The starting design is an antibody Fv modelled against the metal-binding domain-containing protein of the mycothiol-dependent maleylpyruvate isomerase type from Actinomycetes, where it sits on a largely helical face. Every structure and every effect on binding described here is computed, not measured.

Target: MTGTSHPLDLLTRAAEVMSASLHGAAQVMPTRPTPCTEWDLGTLVHHVSDSVAALTELISGATPCPGPKGDCTQVQFEIRRLLQAVSRSPCDRPDIGLTALTGAFELTVHAWDVNESTGRRAPLPADLVSTLLTFAPVVLGNVEREGLFDSSYPPSSDQCTDTDRLLAMFGRKGEIVR

Starting design: VH: EVQLEQSGAELMKPGASVKISCKATGYTFTRYEMEWIKQRPGHSLEWIGEIDPEDGDTYYNEKVKGKVTFTADASSNTAYMQLSSLTSEDSAVYYCAREGEGDYYWGQGTTLTVSS VL: DIELTQSPATLSVTPGDSVSLSCRASQSVLQFLHWYQQKSHESPRLLIKYFPYRDSGIPSRFSGSGSGTDFTLSINSVETEDFGVYFCQQTLSFPYTFGGGTKLDIK

Predicted complex (target, then binder):
């Protein structure tokens, strides 16, 4: 199958992973800590809601609107809307390729954050993680040009998994440290 | 606080057309799609389709075969479904529904009876 | 179209019994499955949304388990007000589809 590396396909995969992580969050206190040290689970879920809503509006070409309150059911609704917007999008939208890649990274890392917070700790799909890493130079190049990321964190170790490398791009120490 | 108020019951003859309304209050009408659902007596629910009230974009279930037309009037916060060339198979309760903000609201239903 | 198959078609119970209603999808619907209760001459009442979240005001005796293609609605200690027809609905893919229903009757 040849479509798995397209930015919109990666965004679709990442959104499905996030939806599964939120299933595990349904019965967990929103005050639980997350690997985002400034955010509890409820704050993280609210941020994800806003991010998904913004991605949907940018992909569909709609005018951005302030997001509603963000609980898990609102995020699930927004994920469904995102999946539908992607499925309707014309192929070869170069204007949204970087946005879709950035979204895929963000949703994948935040799905891990949710899983850590809920104690589920399900591994991220290895093929999604490996594919995202092949796009890391594109995403990091834009962020480093603005001085927002330090790409020197990932250890050059034989012992690092691809998941550890992905998490390090976003300042997480990965499964070895935590 | 979200309310979907549908027009009243209709008794129609075969071959006629009917327009069912759904007036929305309690939210920004153009922000969420309005859906329509059919239920024949003793049967399950059947999703007919939806309209985006902002731009009038529609999706119809293929099973309705050009039977229905959706419209929306943002100035009155009202969505409409028109059924044409009525037959006895169109006799049903029709619901409007709106999904959004982690909730899913339904109208009270409009009963359509098509009888000769 | 994604087909939803509900079983059993009818379930007769005495108040106080605990029951489980099944909804099976022909392909994964992720978490985009909802459950409704419908009583005679009423609109459907949402019970479970974005499986397995209970809608506001729904008693805790209603709960859901499963995901993907196999979903179960459980009612712990059925009350008289719980009798009616239960439908599942998927909202992942157009056209959205409903199950055929399970009728919960008094024995």
């Amino acid at each position: 199958m040849t479509g798995t590396s397209h930015p919109l396909d990666l965004l679709t995969r990442a959104a499905e992973v996030m939806s599964a992580s939120l299933h595990g969050a349904a019965q967990v206190m929103p005050t639980r800590p997350t690997p985002c040290t400034e955010w509890d689970l409820g704050t993280l879920v609210h941020h994800v809601s806003d991010s998904v809503a913004a991605l949907t509006e940018l992909i569909s070409g709609a005018t951005p609107c302030p997001g509603p309150k963000g609980d898990c059911t609102q995020v699930q609704f927004e994920i469904r809307r995102l999946l539908q917007a992607v499925s309707r999008s014309p192929c070869d939208r170069p204007d949204i390729g970087l946005t879709a890649l950035t979204g895929a990274f963000e949703l994948t890392v935040h799905a891990w954050d949710v899983n850590e917070s809920t104690g589920r700790r399900a591994p991220l799909p290895a093929d999604l993680v490996s594919t995202l890493l092949t796009f890391a130079p594109v995403v990091l190049g834009n962020v480093e040009r603005e001085g927002l990321f330090d790409s020197s964190y990932p250890p050059s170790s034989d012992q690092c998994t691809d998941t550890d490398r992905l998490l390090a791009m976003f300042g997480r120490k990965g499964e070895i440290v935590r | 606080e979200v309310q979907l108020e549908q027009s009243g019951a209709e008794l129609m003859k075969p071959g006629a057309s009917v327009k069912i309304s759904c007036k929305a209050t309690g939210y920004t009408f153009t922000r969420y799609e309005m859906e329509w659902i059919k239920q024949r007596p003793g049967h399950s629910l059947e999703w007919i389709g939806e309209i985006d009230p902002e731009d009038g974009d529609t999706y119809y279930n293929e099973k309705v075969k050009g039977k229905v037309t959706f419209t929306a009037d943002a100035s009155s916060n009202t969505a409409y479904m028109q059924l044409s060339s009525l037959t006895s198979e169109d006799s049903a309760v029709y619901y409007c529904a709106r999904e959004g903000e982690g909730d899913y609201y339904w109208g009270q239903g409009t009963t359509l009876t098509v009888s000769s | 179209d994604i087909e939803l198959t509900q079983s059993p078609a009818t379930l007769s119970v005495t108040p106080g019994d605990s029951v489980s209603l099944s909804c099976r999808a022909s392909q994964s619907v992720l978490q985009f499955l909802h459950w409704y209760q419908q009583k005679s001459h009423e609109s459907p009442r949402l019970l479970i949304k974005y499986f397995p979240y209970r809608d506001s005001g729904i008693p805790s005796r209603f709960s859901g388990s499963g995901s993907g293609t196999d979903f179960t609605l459980s009612i712990n200690s059925v009350e008289t007000e719980d009798f009616g027809v239960y439908f599942c609905q998927q909202t992942l893919s157009f056209p959205y589809t409903f199950g055929g229903g399970t009728k919960l009757d008094i024995k």

Numbering runs sequentially along each chain. HC and LC mark the antibody's heavy and light chains, and unmarked residues belong to the target. LC aromatics cover the helix around Q76 and F77, both chains meet R80, and the third HC loop reaches Q74 and P68.

Round one tries HC E99D/E101Y with LC P52S/Y53F. HC E99 forms a salt bridge with R80 and leans on F77, while HC E101 touches P68 and bonds to Q74 through its backbone. LC P52 and Y53 lie near A26, the tyrosine hydrogen-bonding to the L22 backbone. The set comes out far behind in the prediction. No reliable pose emerges, and no single replacement can be blamed.

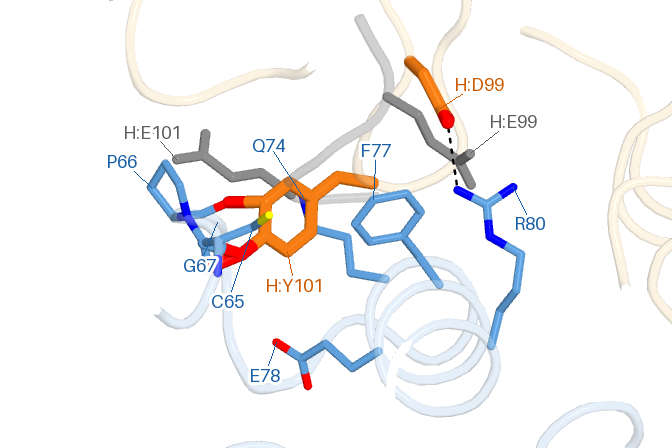
HC E99D/E101Y near Q74, F77 and R80, with old side chains gray, new ones orange and target residues blue. Throughout, dashed lines are the polar contacts of just the one model drawn; only those that persist from model to model count as bonds in the text.

Round two, LC T91Q, replaces a threonine that hydrogen-bonds to R80 through both backbone and side chain. It scores below the current lead. Glutamine still bonds to R80, but the backbone bond disappears, as does that from HC G102 to Q74. The longer side chain may shift the fit.

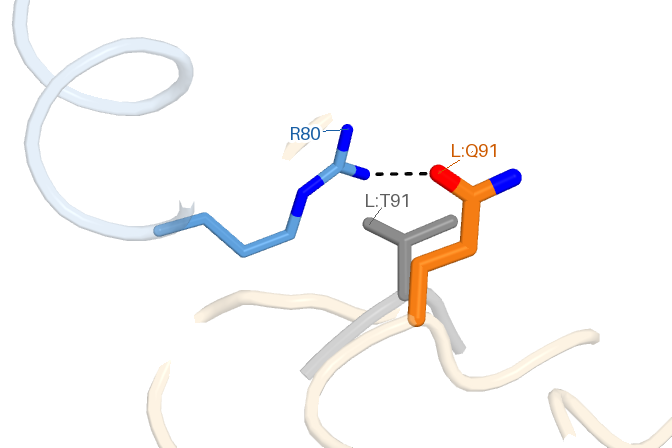
LC T91Q beside R80.

LC F32 nestles against Q76, I79 and R80, and round three tests LC F32D. This is computed to be strongly unfavorable, with no dependable pose. A small charged group probably cannot replace the ring's broad nonpolar surface, even beside an arginine.

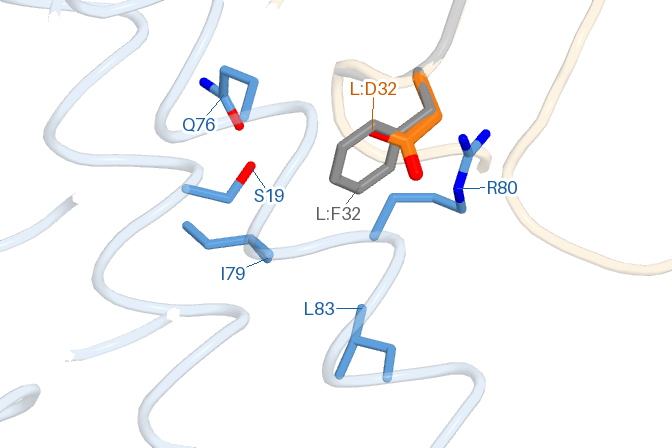
LC F32D laid onto the earlier pose, near Q76, I79 and R80.

Round four, HC E99P, changes the glutamate that meets F77 and R80. It is predicted to be very harmful, and the binder cannot be placed with confidence. Proline removes the charge that pairs with R80 and may also distort the loop.

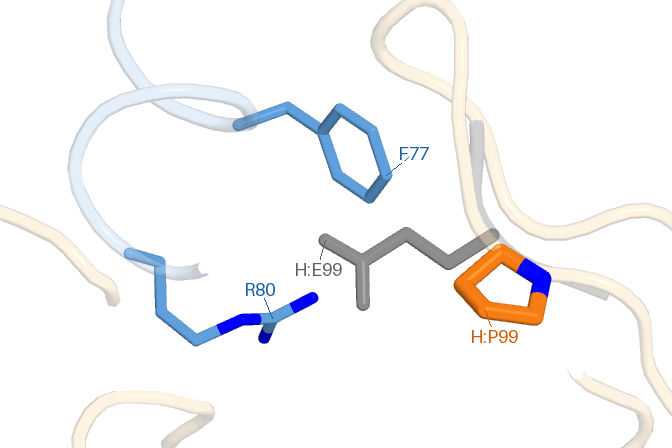
HC E99P laid onto the earlier pose, beside F77 and R80.

Round five combines HC E99G with LC L30E/F32L/F94R. Besides the R80 partners HC E99 and LC F32, this alters LC L30, which touches E16, and LC F94, which touches R88. The variant scores far below the current lead and has no trustworthy pose. Lost packing, the missing salt bridge and like charges facing E16 and R88 could all contribute.

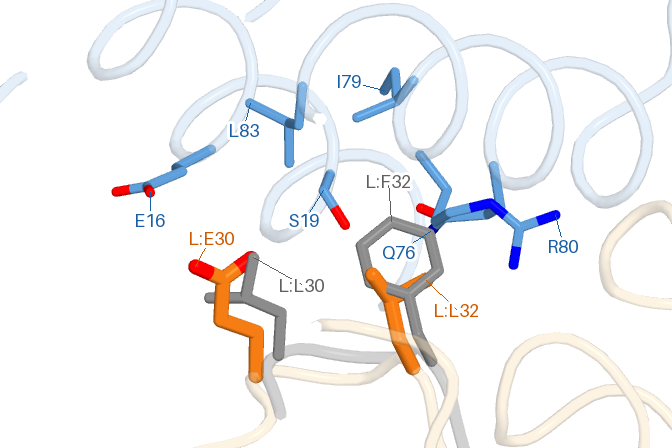
LC L30E/F32L laid onto the earlier pose, near E16, I79 and R80.

In round six, HC R31S/E99D/E101Y joins LC F51A. HC R31 grazes C65 and P66, LC F51 brushes H23, and HC E99 and E101 meet R80 and Q74 as before. The prediction puts this far behind, without a settled pose. HC E99D/E101Y is shared with round one, though neither round separates the two.

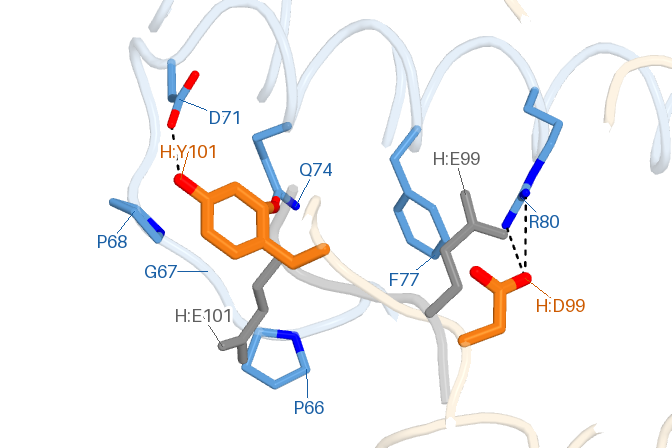
HC E99D/E101Y near P68, Q74 and R80.

Round seven brings HC G100R and LC F32R/Y50F/T91V. HC G100 only skims Q74 and F77, LC Y50 covers T73, Q76 and F77, and LC F32 and T91 flank R80. The combination is computed to be highly unfavorable, and its placement is uncertain. Added positive charge near R80 is one plausible cause.

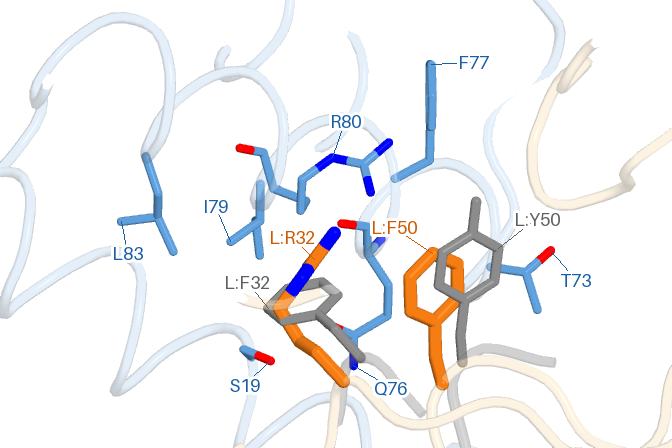
LC F32R/Y50F laid onto the earlier pose, near Q76, F77 and R80.

Round eight, LC Y50D, swaps the ring covering T73, Q76 and F77 for an acid. It is predicted to be harmless but no improvement, so the current lead stays. The aspartate pairs with R80, while HC E50 and D57 gain salt bridges to R81 and R88. These gains seem to offset the lost packing.

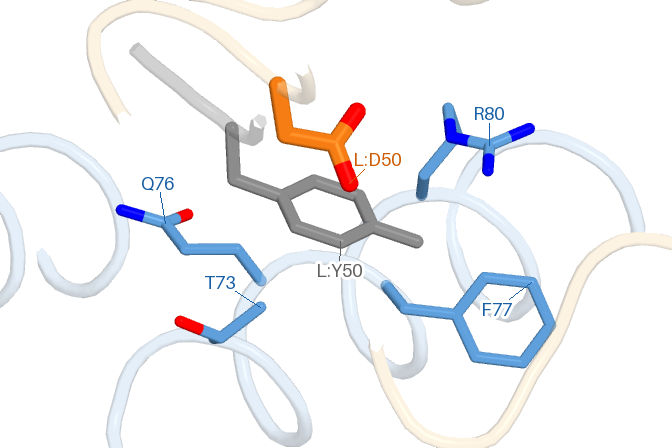
LC Y50D among T73, Q76, F77 and R80.

Round nine tests HC E101G, where the glutamate rests on P68 and its backbone bonds to Q74. The variant comes out ahead in the prediction and becomes the current lead. Glycine keeps the Q74 bond, HC R31 and Y32 settle onto P66, and the tyrosine bonds to that proline's backbone. Removing the side chain probably lets the heavy chain approach this target loop.

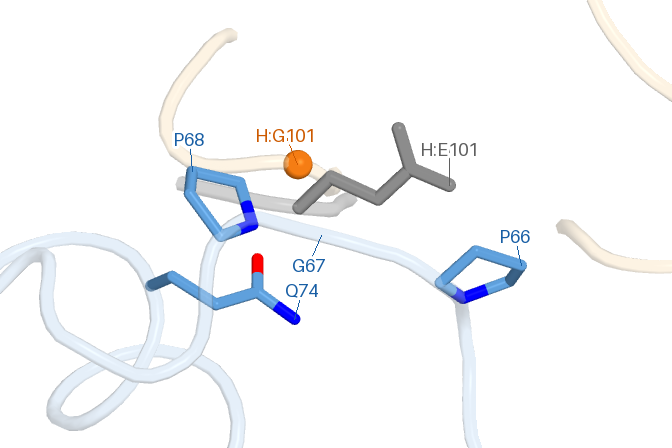
HC E101G near P66, P68 and Q74.

Round ten makes HC G101H and LC Y50L/T91E/Y96Q. The old residues contact Q74, the T73 to F77 patch, R80, and R80 with Q84, respectively. The result scores below the current lead. Histidine reaches C65 through G67, leucine preserves the packing and glutamate pairs with R80. However, LC Q96 finds no steady partner and HC G102 loses its backbone bonds to T73 and Q74, which may outweigh the gains.

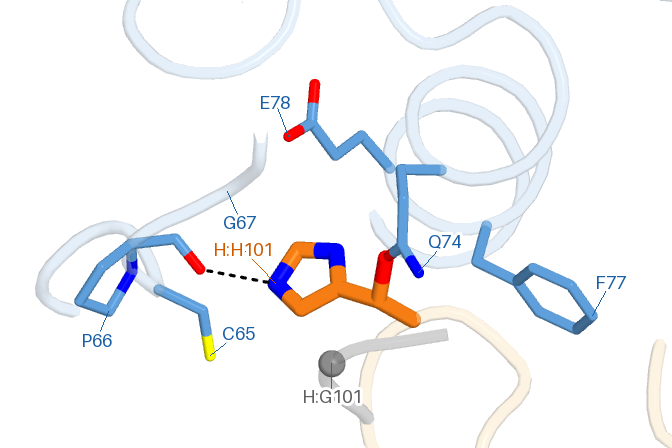
HC G101H near C65, P66 and Q74, with the old binder laid onto the new pose.

In round eleven, LC Y96D replaces the tyrosine that hydrogen-bonds to R80 and Q84. It is computed to be strongly unfavorable. Aspartate makes a salt bridge with R80 but loses Q84, suggesting that the ring's reach and bulk matter more here than charge.

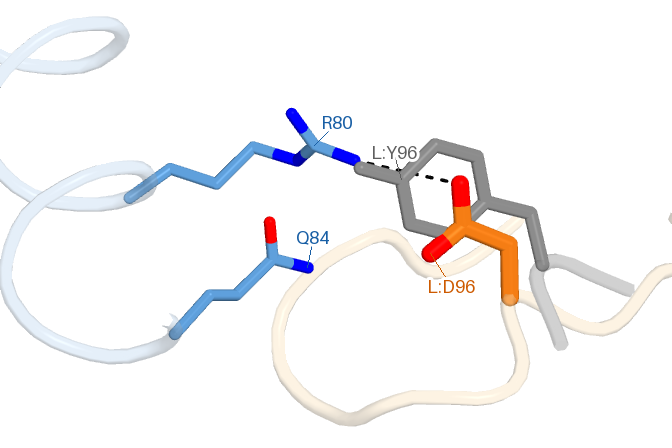
LC Y96D beside R80 and Q84.

Round twelve pairs HC R31T/Y32F/G102E with LC T91L. HC R31 and Y32 sit on P66, the HC G102 backbone bonds to T73 and Q74, and LC T91 holds R80. The set is predicted to be harmful. Threonine and leucine keep their partners, but phenylalanine cannot bond to the P66 backbone. HC E102 gives up the glycine's bonds and lands near D71, a likely repulsion.

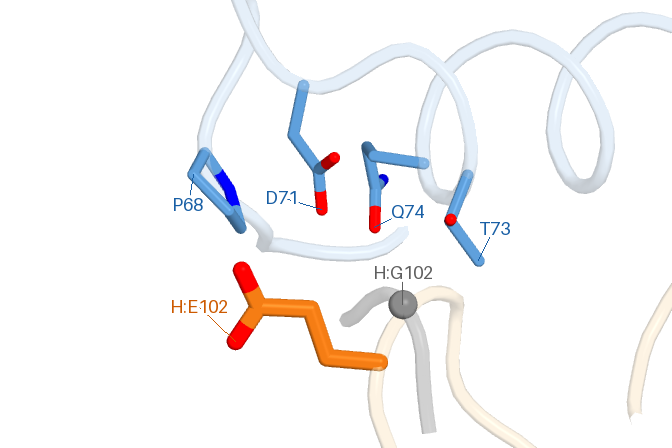
HC G102E near P68, D71, T73 and Q74.

Round thirteen, LC Q31V, alters a residue that only brushes S19 in the current lead. It scores about level and is not kept. Valine rests against H23 and Q76, while LC Y53 loses its bond to L22, perhaps an even trade.

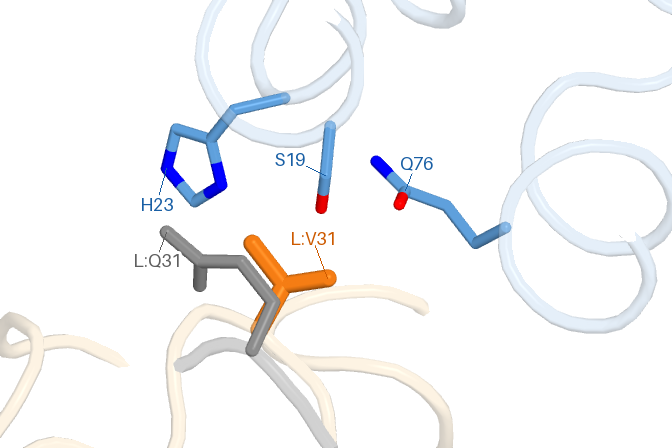
LC Q31V near S19, H23 and Q76.

Round fourteen applies HC E33L/E99D and LC F51A/T91V. HC E33 pairs with R81, HC E99 meets F77 and R80, LC F51 has no steady contact, and LC T91 bonds to R80. The set comes out ahead in the prediction and becomes the current lead. Leucine lies against F77 and R81, HC E50 takes over the R81 salt bridge, and aspartate keeps the one to R80. Valine packs against R80 with a backbone bond to Q84, while alanine just grazes H23.

The likely benefit is added nonpolar contact with both arginines still paired, though no replacement can be credited alone. HC E99D, LC F51A and LC T91V all appeared in losing sets, so a poor combination does not rule out its members.

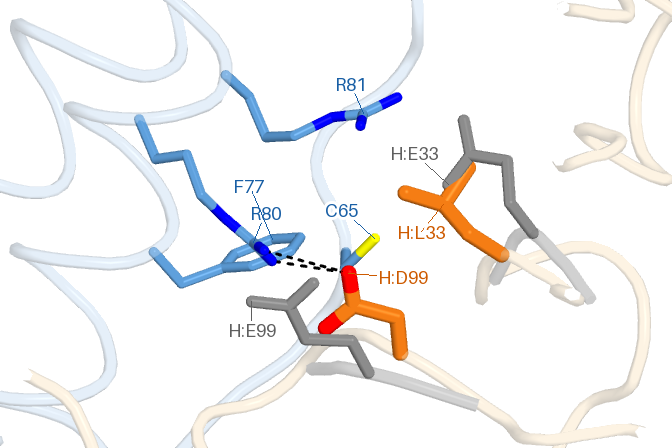
HC E33L/E99D near F77, R80 and R81.

The best design overall carries HC E33L/E99D/E101G and LC F51A/T91V. It is predicted to be far better than the start, with a confidently modelled interface.

Final design: VH: EVQLEQSGAELMKPGASVKISCKATGYTFTRYLMEWIKQRPGHSLEWIGEIDPEDGDTYYNEKVKGKVTFTADASSNTAYMQLSSLTSEDSAVYYCARDGGGDYYWGQGTTLTVSS VL: DIELTQSPATLSVTPGDSVSLSCRASQSVLQFLHWYQQKSHESPRLLIKYAPYRDSGIPSRFSGSGSGTDFTLSINSVETEDFGVYFCQQVLSFPYTFGGGTKLDIK

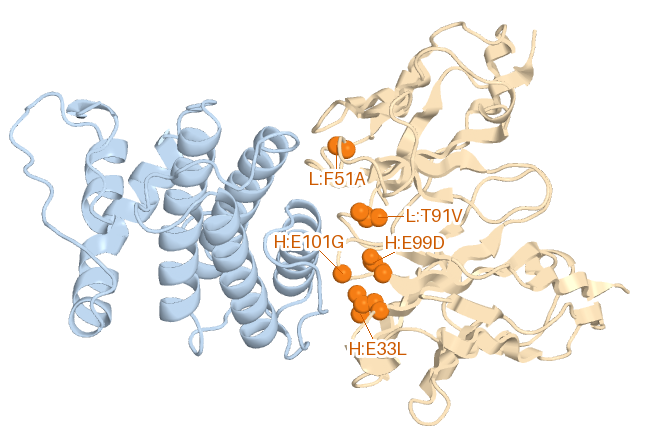
The final complex, with the target pale blue, the binder pale orange and side chains that differ from the start as orange spheres.

The predictions favor acids for the target's arginines, with HC D99 at R80, HC E50 at R81 and HC D57 at R88, surrounded by nonpolar packing from HC L33 and LC F32, V91 and F94. They favor tyrosine at LC 96 for Q84, and at HC 32 and LC 53 for bonds to the target backbone. Glycines at HC 101 and 102 appear to suit the close approach to Q74 and the P66 loop, while LC 31 and 50 tolerate some change. They argue against removing the acid at HC 99, placing like charges face to face, and trading the rings at LC 32 or 96 for an acid, even with R80 nearby.